The target is the RQC P-site tRNA stabilizing factor from Bacillota.

Target sequence: MRLDKYLKTARILKRRTVSKELADQQRVYVNGKVAKPSTDVKIGDEIRVLFGYRELSVRVLMLQKQVNKNDAALMFEVLEEKIIKKDAPNNG

Starting minibinder sequence: HLKVEVKETGNKLMMRAPGFLLPYMRNSDGVAQAMIFRDGKRLPYQVDEKASKAEFKKMMKEFKALFLAEARAAQ

Computed backbone of the complex, before any changes:
């Protein structure tokens, strides 16, 4: 399954920004390698995503082509979530 | 005692035990998927096929029994 479709379907990235995050190279990694929107994702793969001041690492559990919002969290398991130190003024 | 957690959100989506995970679902197109993971590695048991609701229920009964057997054997 294409990485861009997987991230949308699993709702790991907010829908309208998925292609922006992937186009800004070095923000998404699959099995430790910089990934492209067309990168093939397989069950058991590890995906690391950098969202500004957060880093999220997940394991691919399922490759369903269609899932509703309530079931999207079943597509992956969170391995690690880091907050990159940023003195954001906070609260938001 | 084996600690088993089941997360149900109206469609019975996840079963957990120490070191074990069983994600399962049937989507709106009738595609059923279920896998068993041990310590992050997929075991060779899986469902990935179209199934009716009744067929899915039967498969999941069998997968849950397999999951429990594997998790108990690992204690």
């Amino acid at each position: 399954m294409r990485l861009d479709k997987y991230l949308k379907t699993a709702r790991i990235l907010k829908r309208r920004t998925v292609s922006k995050e992937l186009a800004d190279q070095q923000r998404v990694y699959v099995n430790g390698k910089v990934a492209k929107p067309s990168t093939d994702v397989k069950i058991g793969d590890e995906i690391r995503v950098l969202f500004g001041y957060r880093e999220l690492s997940v394991r691919v559990l399922m490759l369903q082509k269609q899932v509703n919002k309530n079931d999207a969290a079943l597509m992956f398991e969170v391995l690690e979530e880091k907050i990159i130190k940023k003195d954001a003024p906070n609260n938001g | 005692h084996l600690k088993v957690e089941v997360k149900e959100t109206g469609n019975k989506l996840m079963m957990r035990a120490p070191g074990f995970l069983l994600p399962y679902m049937r989507n709106s197109d009738g595609v059923a998927q279920a896998m068993i993971f041990r310590d992050g590695k997929r075991l060779p048991y899986q469902v990935d096929e179209k199934a009716s609701k009744a067929e899915f229920k039967k498969m999941m009964k069998e997968f849950k029994a397999l999951f429990l057997a594997e998790a108990r054997a690992a204690q």

The structures and binding outcomes here are all computed predictions, with no measurements behind them.

## Candidate 1: Arg16Lys

Arg16Lys was predicted to leave the binder holding the target about as tightly as before. Arg16, on the binder's second strand, had formed a salt bridge with target Glu77, whereas lysine found no lasting partner. Elsewhere, binder Lys12 gained contact with target Asp71, and binder Phe37 with target Arg59, perhaps offsetting the loss. The starting design remained the template, the best design so far and the basis for the next candidate.

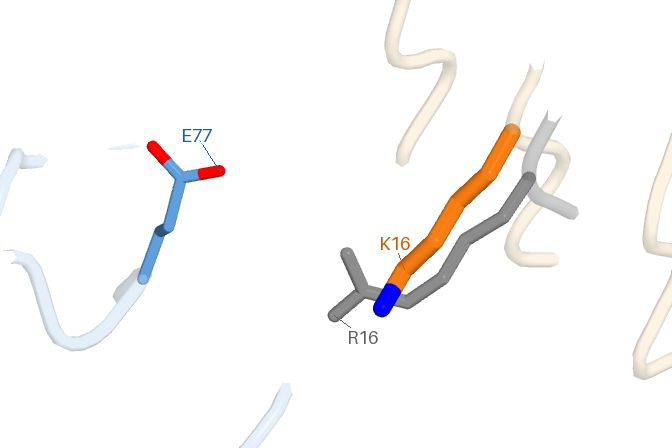
Arg16Lys near target Glu77, with the old side chain in gray, the new one in orange and the target in blue. These views use one predicted model apiece and draw its polar contacts as dashes; the text follows the consensus of the predictions, so the two can differ.

## Candidate 2: Phe37Asp

The Phe37Asp variant underperformed the template in predicted binding. Phe37, on the binder's fourth strand, had rested against target Ile43 and Leu61. The variant could not be placed reliably, probably because a small, charged aspartate is a poor cover for these hydrophobic side chains.

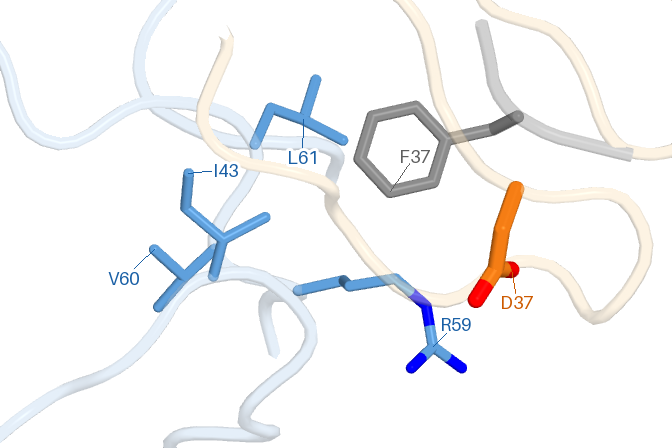
Phe37Asp laid onto the template's pose, with target Ile43, Arg59, Val60 and Leu61.

## Candidate 3: Met35Thr

With Met35Thr, the binder was predicted to grip the target far better. Both residues touched target Ile43 from the fourth strand, so the new contacts lay elsewhere: binder Phe37 reached target Arg59, and binder Arg42 met target Ile43. Threonine is shorter, and its branched shape suits a strand, which may have let its neighbours settle closer. This candidate became the template.

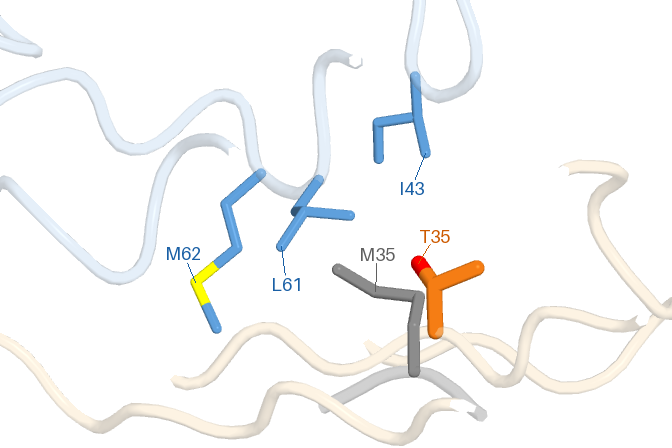
Met35Thr beside target Ile43, Leu61 and Met62.

## Candidate 4: Lys12His and Met25Arg

Lys12His and Met25Arg, applied together, yielded a far looser binder in the prediction, with no dependable bound structure. On the template's second strand, Lys12 had made a salt bridge to target Asp71, hydrogen bonded to the Asn70 backbone and touched Leu74. Binder Met25, on the third strand, had nestled among target Met62, Val67, Asp71 and Leu74. Putting a charge in that largely hydrophobic patch and replacing the lysine could both be costly, but their effects were not separated.

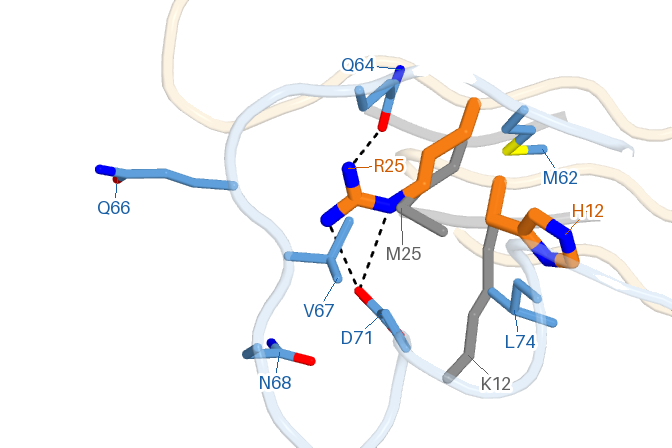
Met25Arg and Lys12His, with target residues including Met62, Val67, Asp71 and Leu74.

## Candidate 5: Pro23Trp

Introducing Pro23Trp sharply lowered the binder's predicted affinity. The compact proline on the third strand had fitted against target Leu61 and Met62, and no convincing complex emerged with tryptophan. Although the surface is hydrophobic, it may lack room for so large a ring.

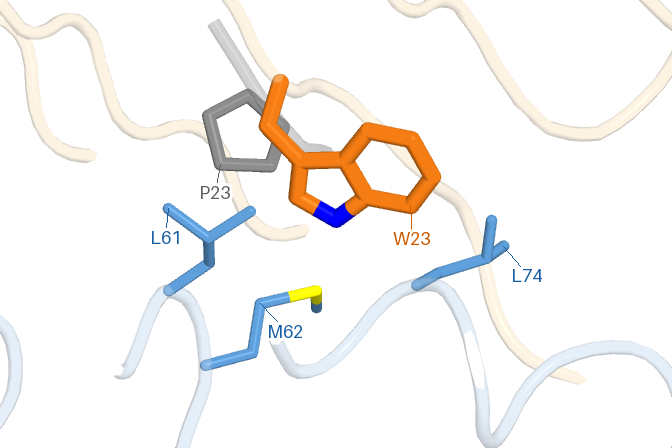
Pro23Trp with target Leu61, Met62 and Leu74.

## Candidate 6: Arg42Leu

Arg42Leu was expected to leave the binder attached much less tightly. Arg42, in a binder loop, had leaned on target Ile43, while the variant's position on the target was uncertain. Leucine would ordinarily suit an isoleucine neighbour, so the contacts do not explain this result.

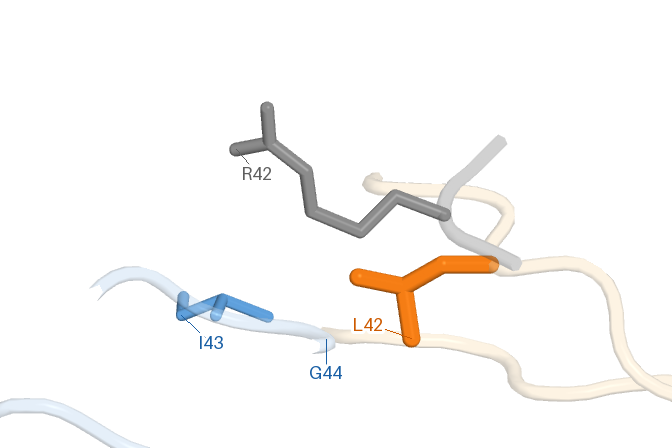
Arg42Leu near target Ile43 and Gly44.

## Candidate 7: Asn27Asp

The Asn27Asp variant's computed binding fell far below the template's. Asn27, on the binder's third strand, had lain against target Gln64 and hydrogen bonded to both that residue and the Gln66 backbone. Aspartate still touched Gln64 but lost the bonds, and binder Met25 lost contact with target Leu74. Aspartate has nearly the same shape as asparagine, so its negative charge or its inability to donate a side-chain hydrogen bond was the likely problem.

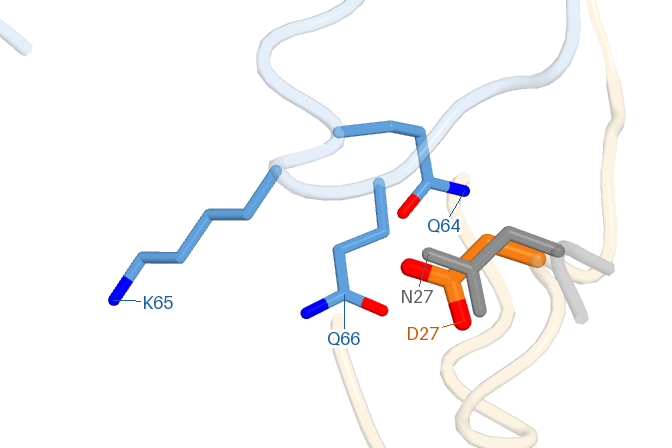
Asn27Asp alongside target Gln64, Lys65 and Gln66.

## Candidate 8: Lys12Arg and Arg42Leu

With Lys12Arg and Arg42Leu, the modelled binder gripped the target far worse and had no well-defined placement. Arginine kept the positive charge that binder Lys12 had offered target Asp71, while leucine replaced the loop residue touching target Ile43. Arg42Leu had already caused a large drop alone, so this pair revealed little about Lys12Arg.

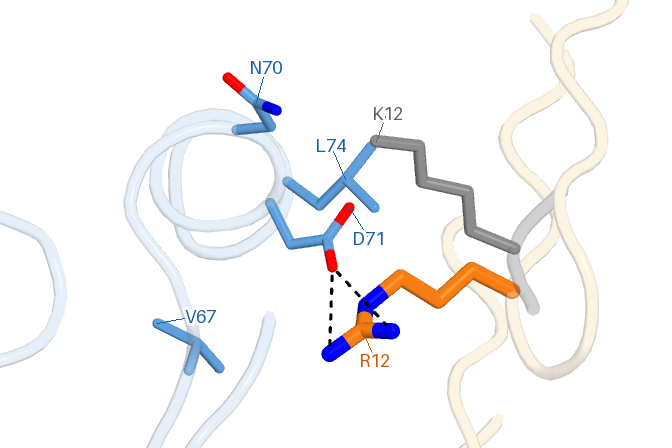
Lys12Arg with target Val67, Asn70, Asp71 and Leu74.

## Candidate 9: Pro23Tyr and Asn27Tyr

Applying Pro23Tyr and Asn27Tyr yielded a much looser predicted binder, whose contacts could not be assigned with confidence. One tyrosine replaced the proline against target Leu61 and Met62, and the other replaced the amide bonded to target Gln64 and Gln66. Either ring might have crowded the third strand away from the target.

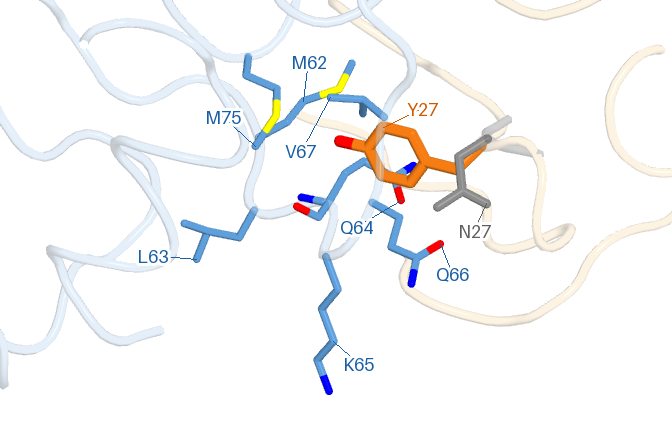
Asn27Tyr overlaid on the template's pose, with target residues including Met62, Gln64 and Gln66.

## Candidate 10: Phe37Glu

Introducing Phe37Glu greatly reduced the computed affinity and left the binding arrangement unresolved. The template's phenylalanine had covered target Ile43, Arg59 and Leu61. Glutamate could in principle pair with the arginine, but any such attraction apparently could not replace a broad nonpolar face.

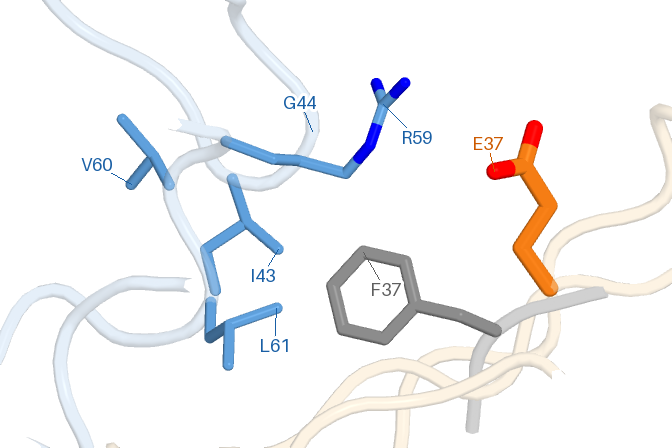
Phe37Glu laid onto the template's pose, near target Ile43, Arg59 and Leu61.

## Candidate 11: Asn27Thr

Asn27Thr was predicted to leave the binder holding on far less tightly, with no trustworthy fit to the target. Threonine is polar and comfortable in a strand, but its hydroxyl sits closer to the backbone than asparagine's amide. It probably could not reproduce the hydrogen bonds to target Gln64 and Gln66.

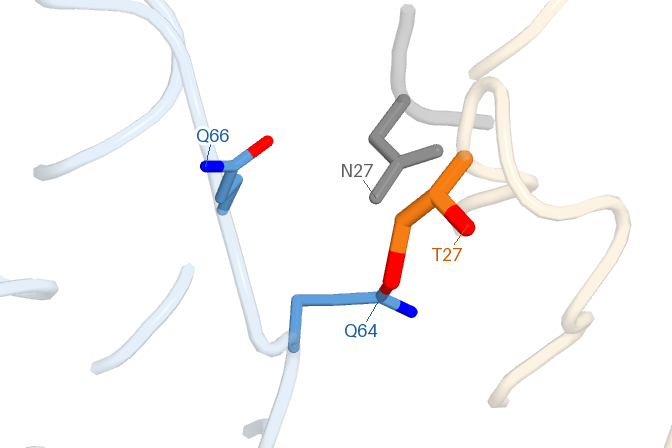
Asn27Thr beside target Gln64 and Gln66.

## Candidate 12: Lys12Ile

The Lys12Ile variant trailed the template in modelled binding. Isoleucine lay against target Asp71 and Leu74, but the salt bridge to Asp71 and the hydrogen bond to the Asn70 backbone were gone. Binder Asn11 also lost its hydrogen bond to Asp71. This helical part of the target seemed to reward lysine's charged tip as well as its hydrocarbon stem.

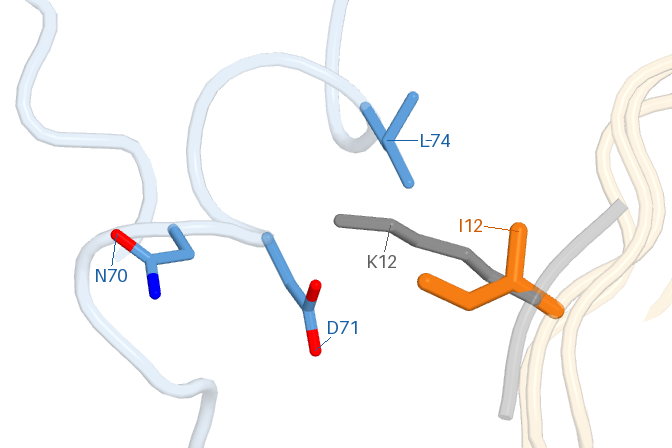
Lys12Ile with target Asn70, Asp71 and Leu74.

## Candidate 13: Phe37Asn

With Phe37Asn, the binder's predicted grip was far worse, and its docking was uncertain. Asparagine is neutral, so negative charge alone could not account for the losses at this position. Aspartate, glutamate and asparagine all lack the hydrophobic ring that had lain across target Ile43 and Leu61, which is the likelier common cause.

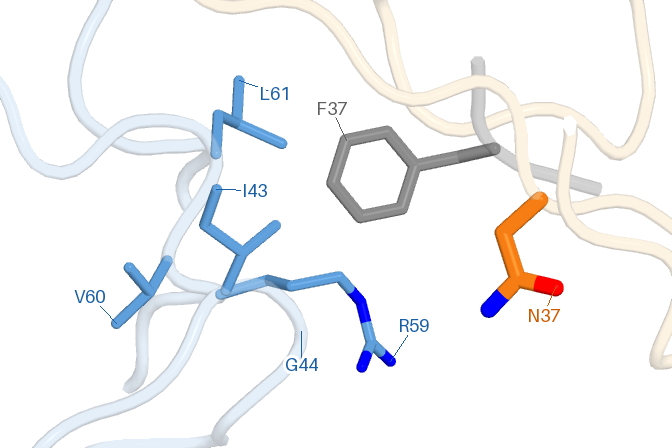
Phe37Asn superimposed on the template's pose, near target Ile43, Arg59 and Leu61.

## Candidate 14: Asn27Gln

Asn27Gln, applied to the template, gave a far looser binder by computation, without a reliable bound arrangement. Glutamine keeps the amide but carries it one carbon farther out. Together with the aspartate and threonine results, this suggested that bonding to target Gln64 and Gln66 depends on both the amide and its exact reach.

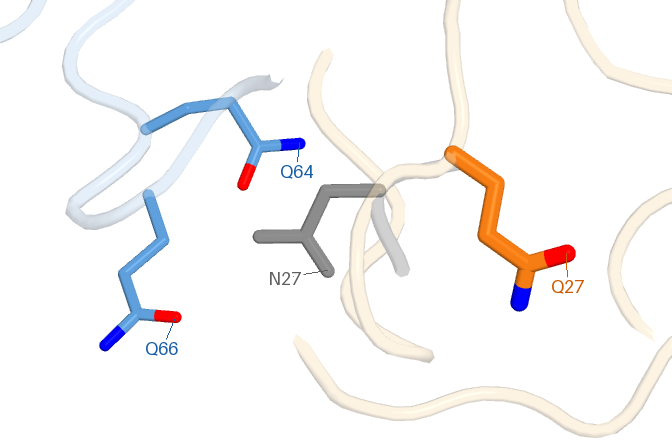
Asn27Gln laid onto the template's pose, with target Gln64 and Gln66.

## Candidate 15: Met25Asp

Introducing Met25Asp steeply lowered the expected affinity, and no clear binding mode remained. Methionine had stretched across target Met62, Val67, Asp71 and Leu74. A short carboxylate would probably leave that patch unfilled, be costly to remove from water and repel Asp71.

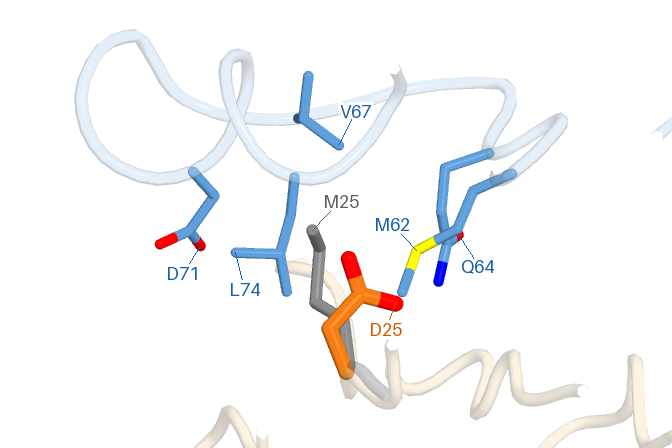
Met25Asp overlaid on the template's pose, among target Met62, Gln64, Val67, Asp71 and Leu74.

## Candidate 16: Asn11Gly and Tyr24Gln

Asn11Gly and Tyr24Gln were predicted to leave the binder much more weakly bound, with its placement in doubt. Binder Asn11 had hydrogen bonded to target Asp71 from a loop, while binder Tyr24, on the third strand, had only grazed target Met62 and Leu74. Glycine removes the side chain and may loosen the loop, and glutamine may support the strand less well than an aromatic residue. Neither was tested alone.

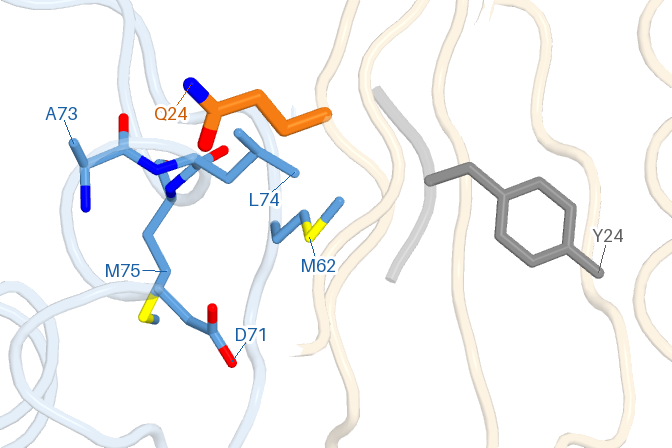
Tyr24Gln laid onto the template's pose, with target residues including Met62, Asp71 and Leu74.

## Candidate 17: Tyr24Phe

The Tyr24Phe variant outperformed the template in predicted binding. Like tyrosine, phenylalanine only brushed target Met62 and Leu74, so the contacts offer no explanation. Removing the hydroxyl while keeping the ring may have suited the binder's own packing. This candidate became the template, carrying Met35Thr with it.

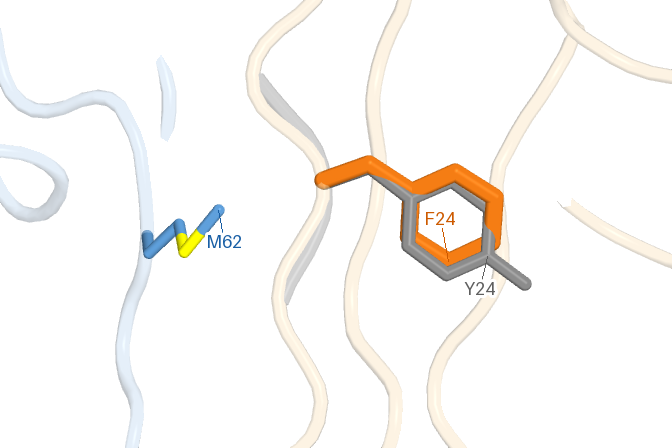
Tyr24Phe near target Met62.

## Candidate 18: Gln33Glu and Arg42Pro

With Gln33Glu and Arg42Pro, the binder was computed to grip the target better. On its fourth strand, Glu33 kept glutamine's hydrogen bonds to the backbone of target Leu63 and Gln64, and extended its packing from Gln64 to Met62 and Leu63 as well. Binder Pro42 only skimmed target Ile43 and Gly44, where arginine had rested on Ile43.

A carboxylate is a good acceptor for backbone NH groups, and proline may have stiffened the loop, but the gain cannot be assigned to either alone. Both substitutions entered the template.

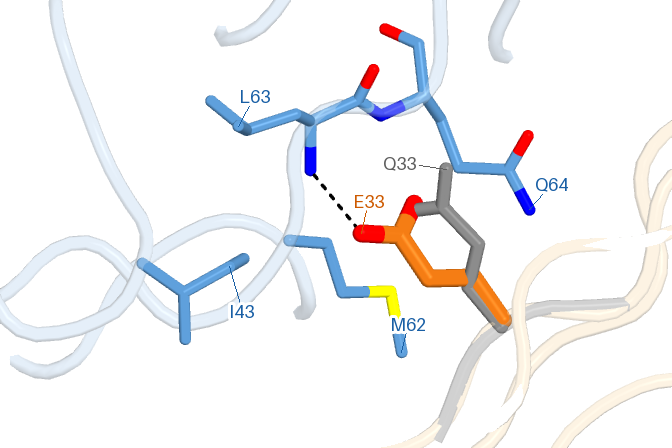
Gln33Glu with target Ile43, Met62, Leu63 and Gln64.

## Candidate 19: Pro23Ala and Met25Phe

Pro23Ala and Met25Phe, applied together, yielded a looser predicted binder. Alanine kept proline's contact with target Leu61 but lost Met62. Phenylalanine retained methionine's contacts, including its backbone hydrogen bond to target Gln64, and added packing against that residue. However, binder Asn11 and Lys12 lost their polar links to target Asp71, and Lys12 its bond to the target's Asn70 backbone. The ring may have nudged that helix away, or alanine may have left a gap. The template was kept.

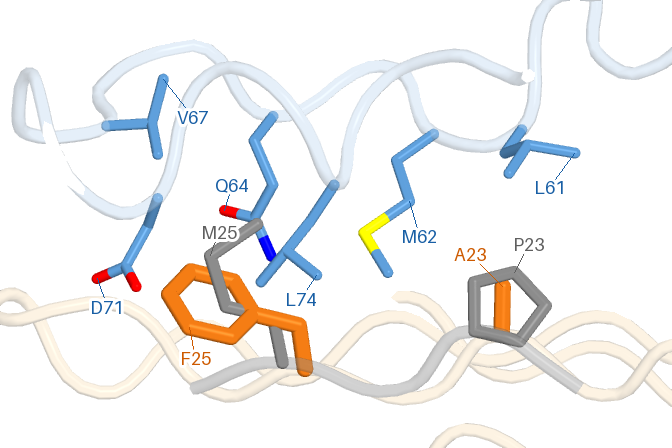
Met25Phe and Pro23Ala with target Leu61, Met62, Gln64, Val67, Asp71 and Leu74.

## What the target wants from a binder

The best design overall was candidate 18, which carried Tyr24Phe, Gln33Glu, Met35Thr and Arg42Pro. It was predicted to bind far better than the starting design, through a confidently modelled interface.

Final sequence: HLKVEVKETGNKLMMRAPGFLLPFMRNSDGVAEATIFRDGKPLPYQVDEKASKAEFKKMMKEFKALFLAEARAAQ

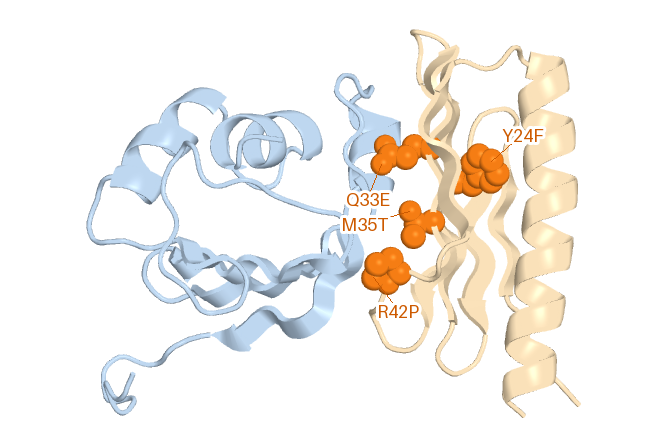
The whole final complex, with the target in pale blue, the binder in pale orange and the side chains that differ from the start as orange spheres.

The predictions favored well-fitted hydrophobic side chains on the binder's third and fourth strands. These were an aromatic Phe37 over target Ile43, Arg59 and Leu61, a compact Pro23 against target Leu61 and Met62, and a flexible Met25 among target Met62, Val67 and Leu74. Binder Leu21 and Met14 added contacts with target Leu61 and Leu74, respectively, but were never varied.

Around that packing, they favored precisely placed polar groups. Binder Asn27 and Glu33 held the target loop from Leu63 to Gln66, helped by backbone bonds from binder Met25 and Val31 to target Gln64. Binder Asn11 and a positively charged Lys12 engaged target Asp71. Within the binder, threonine was preferred to methionine at position 35 and phenylalanine to tyrosine at 24, while Glu33 and Pro42 were supported only as a pair.

The predictions argued against polar replacements for binder Phe37, a charge at position 25, a bulky ring at 23, isoleucine at 12 and leucine at 42. They also favored leaving Asn27 alone, since even its closest chemical relatives brought large losses in computed binding.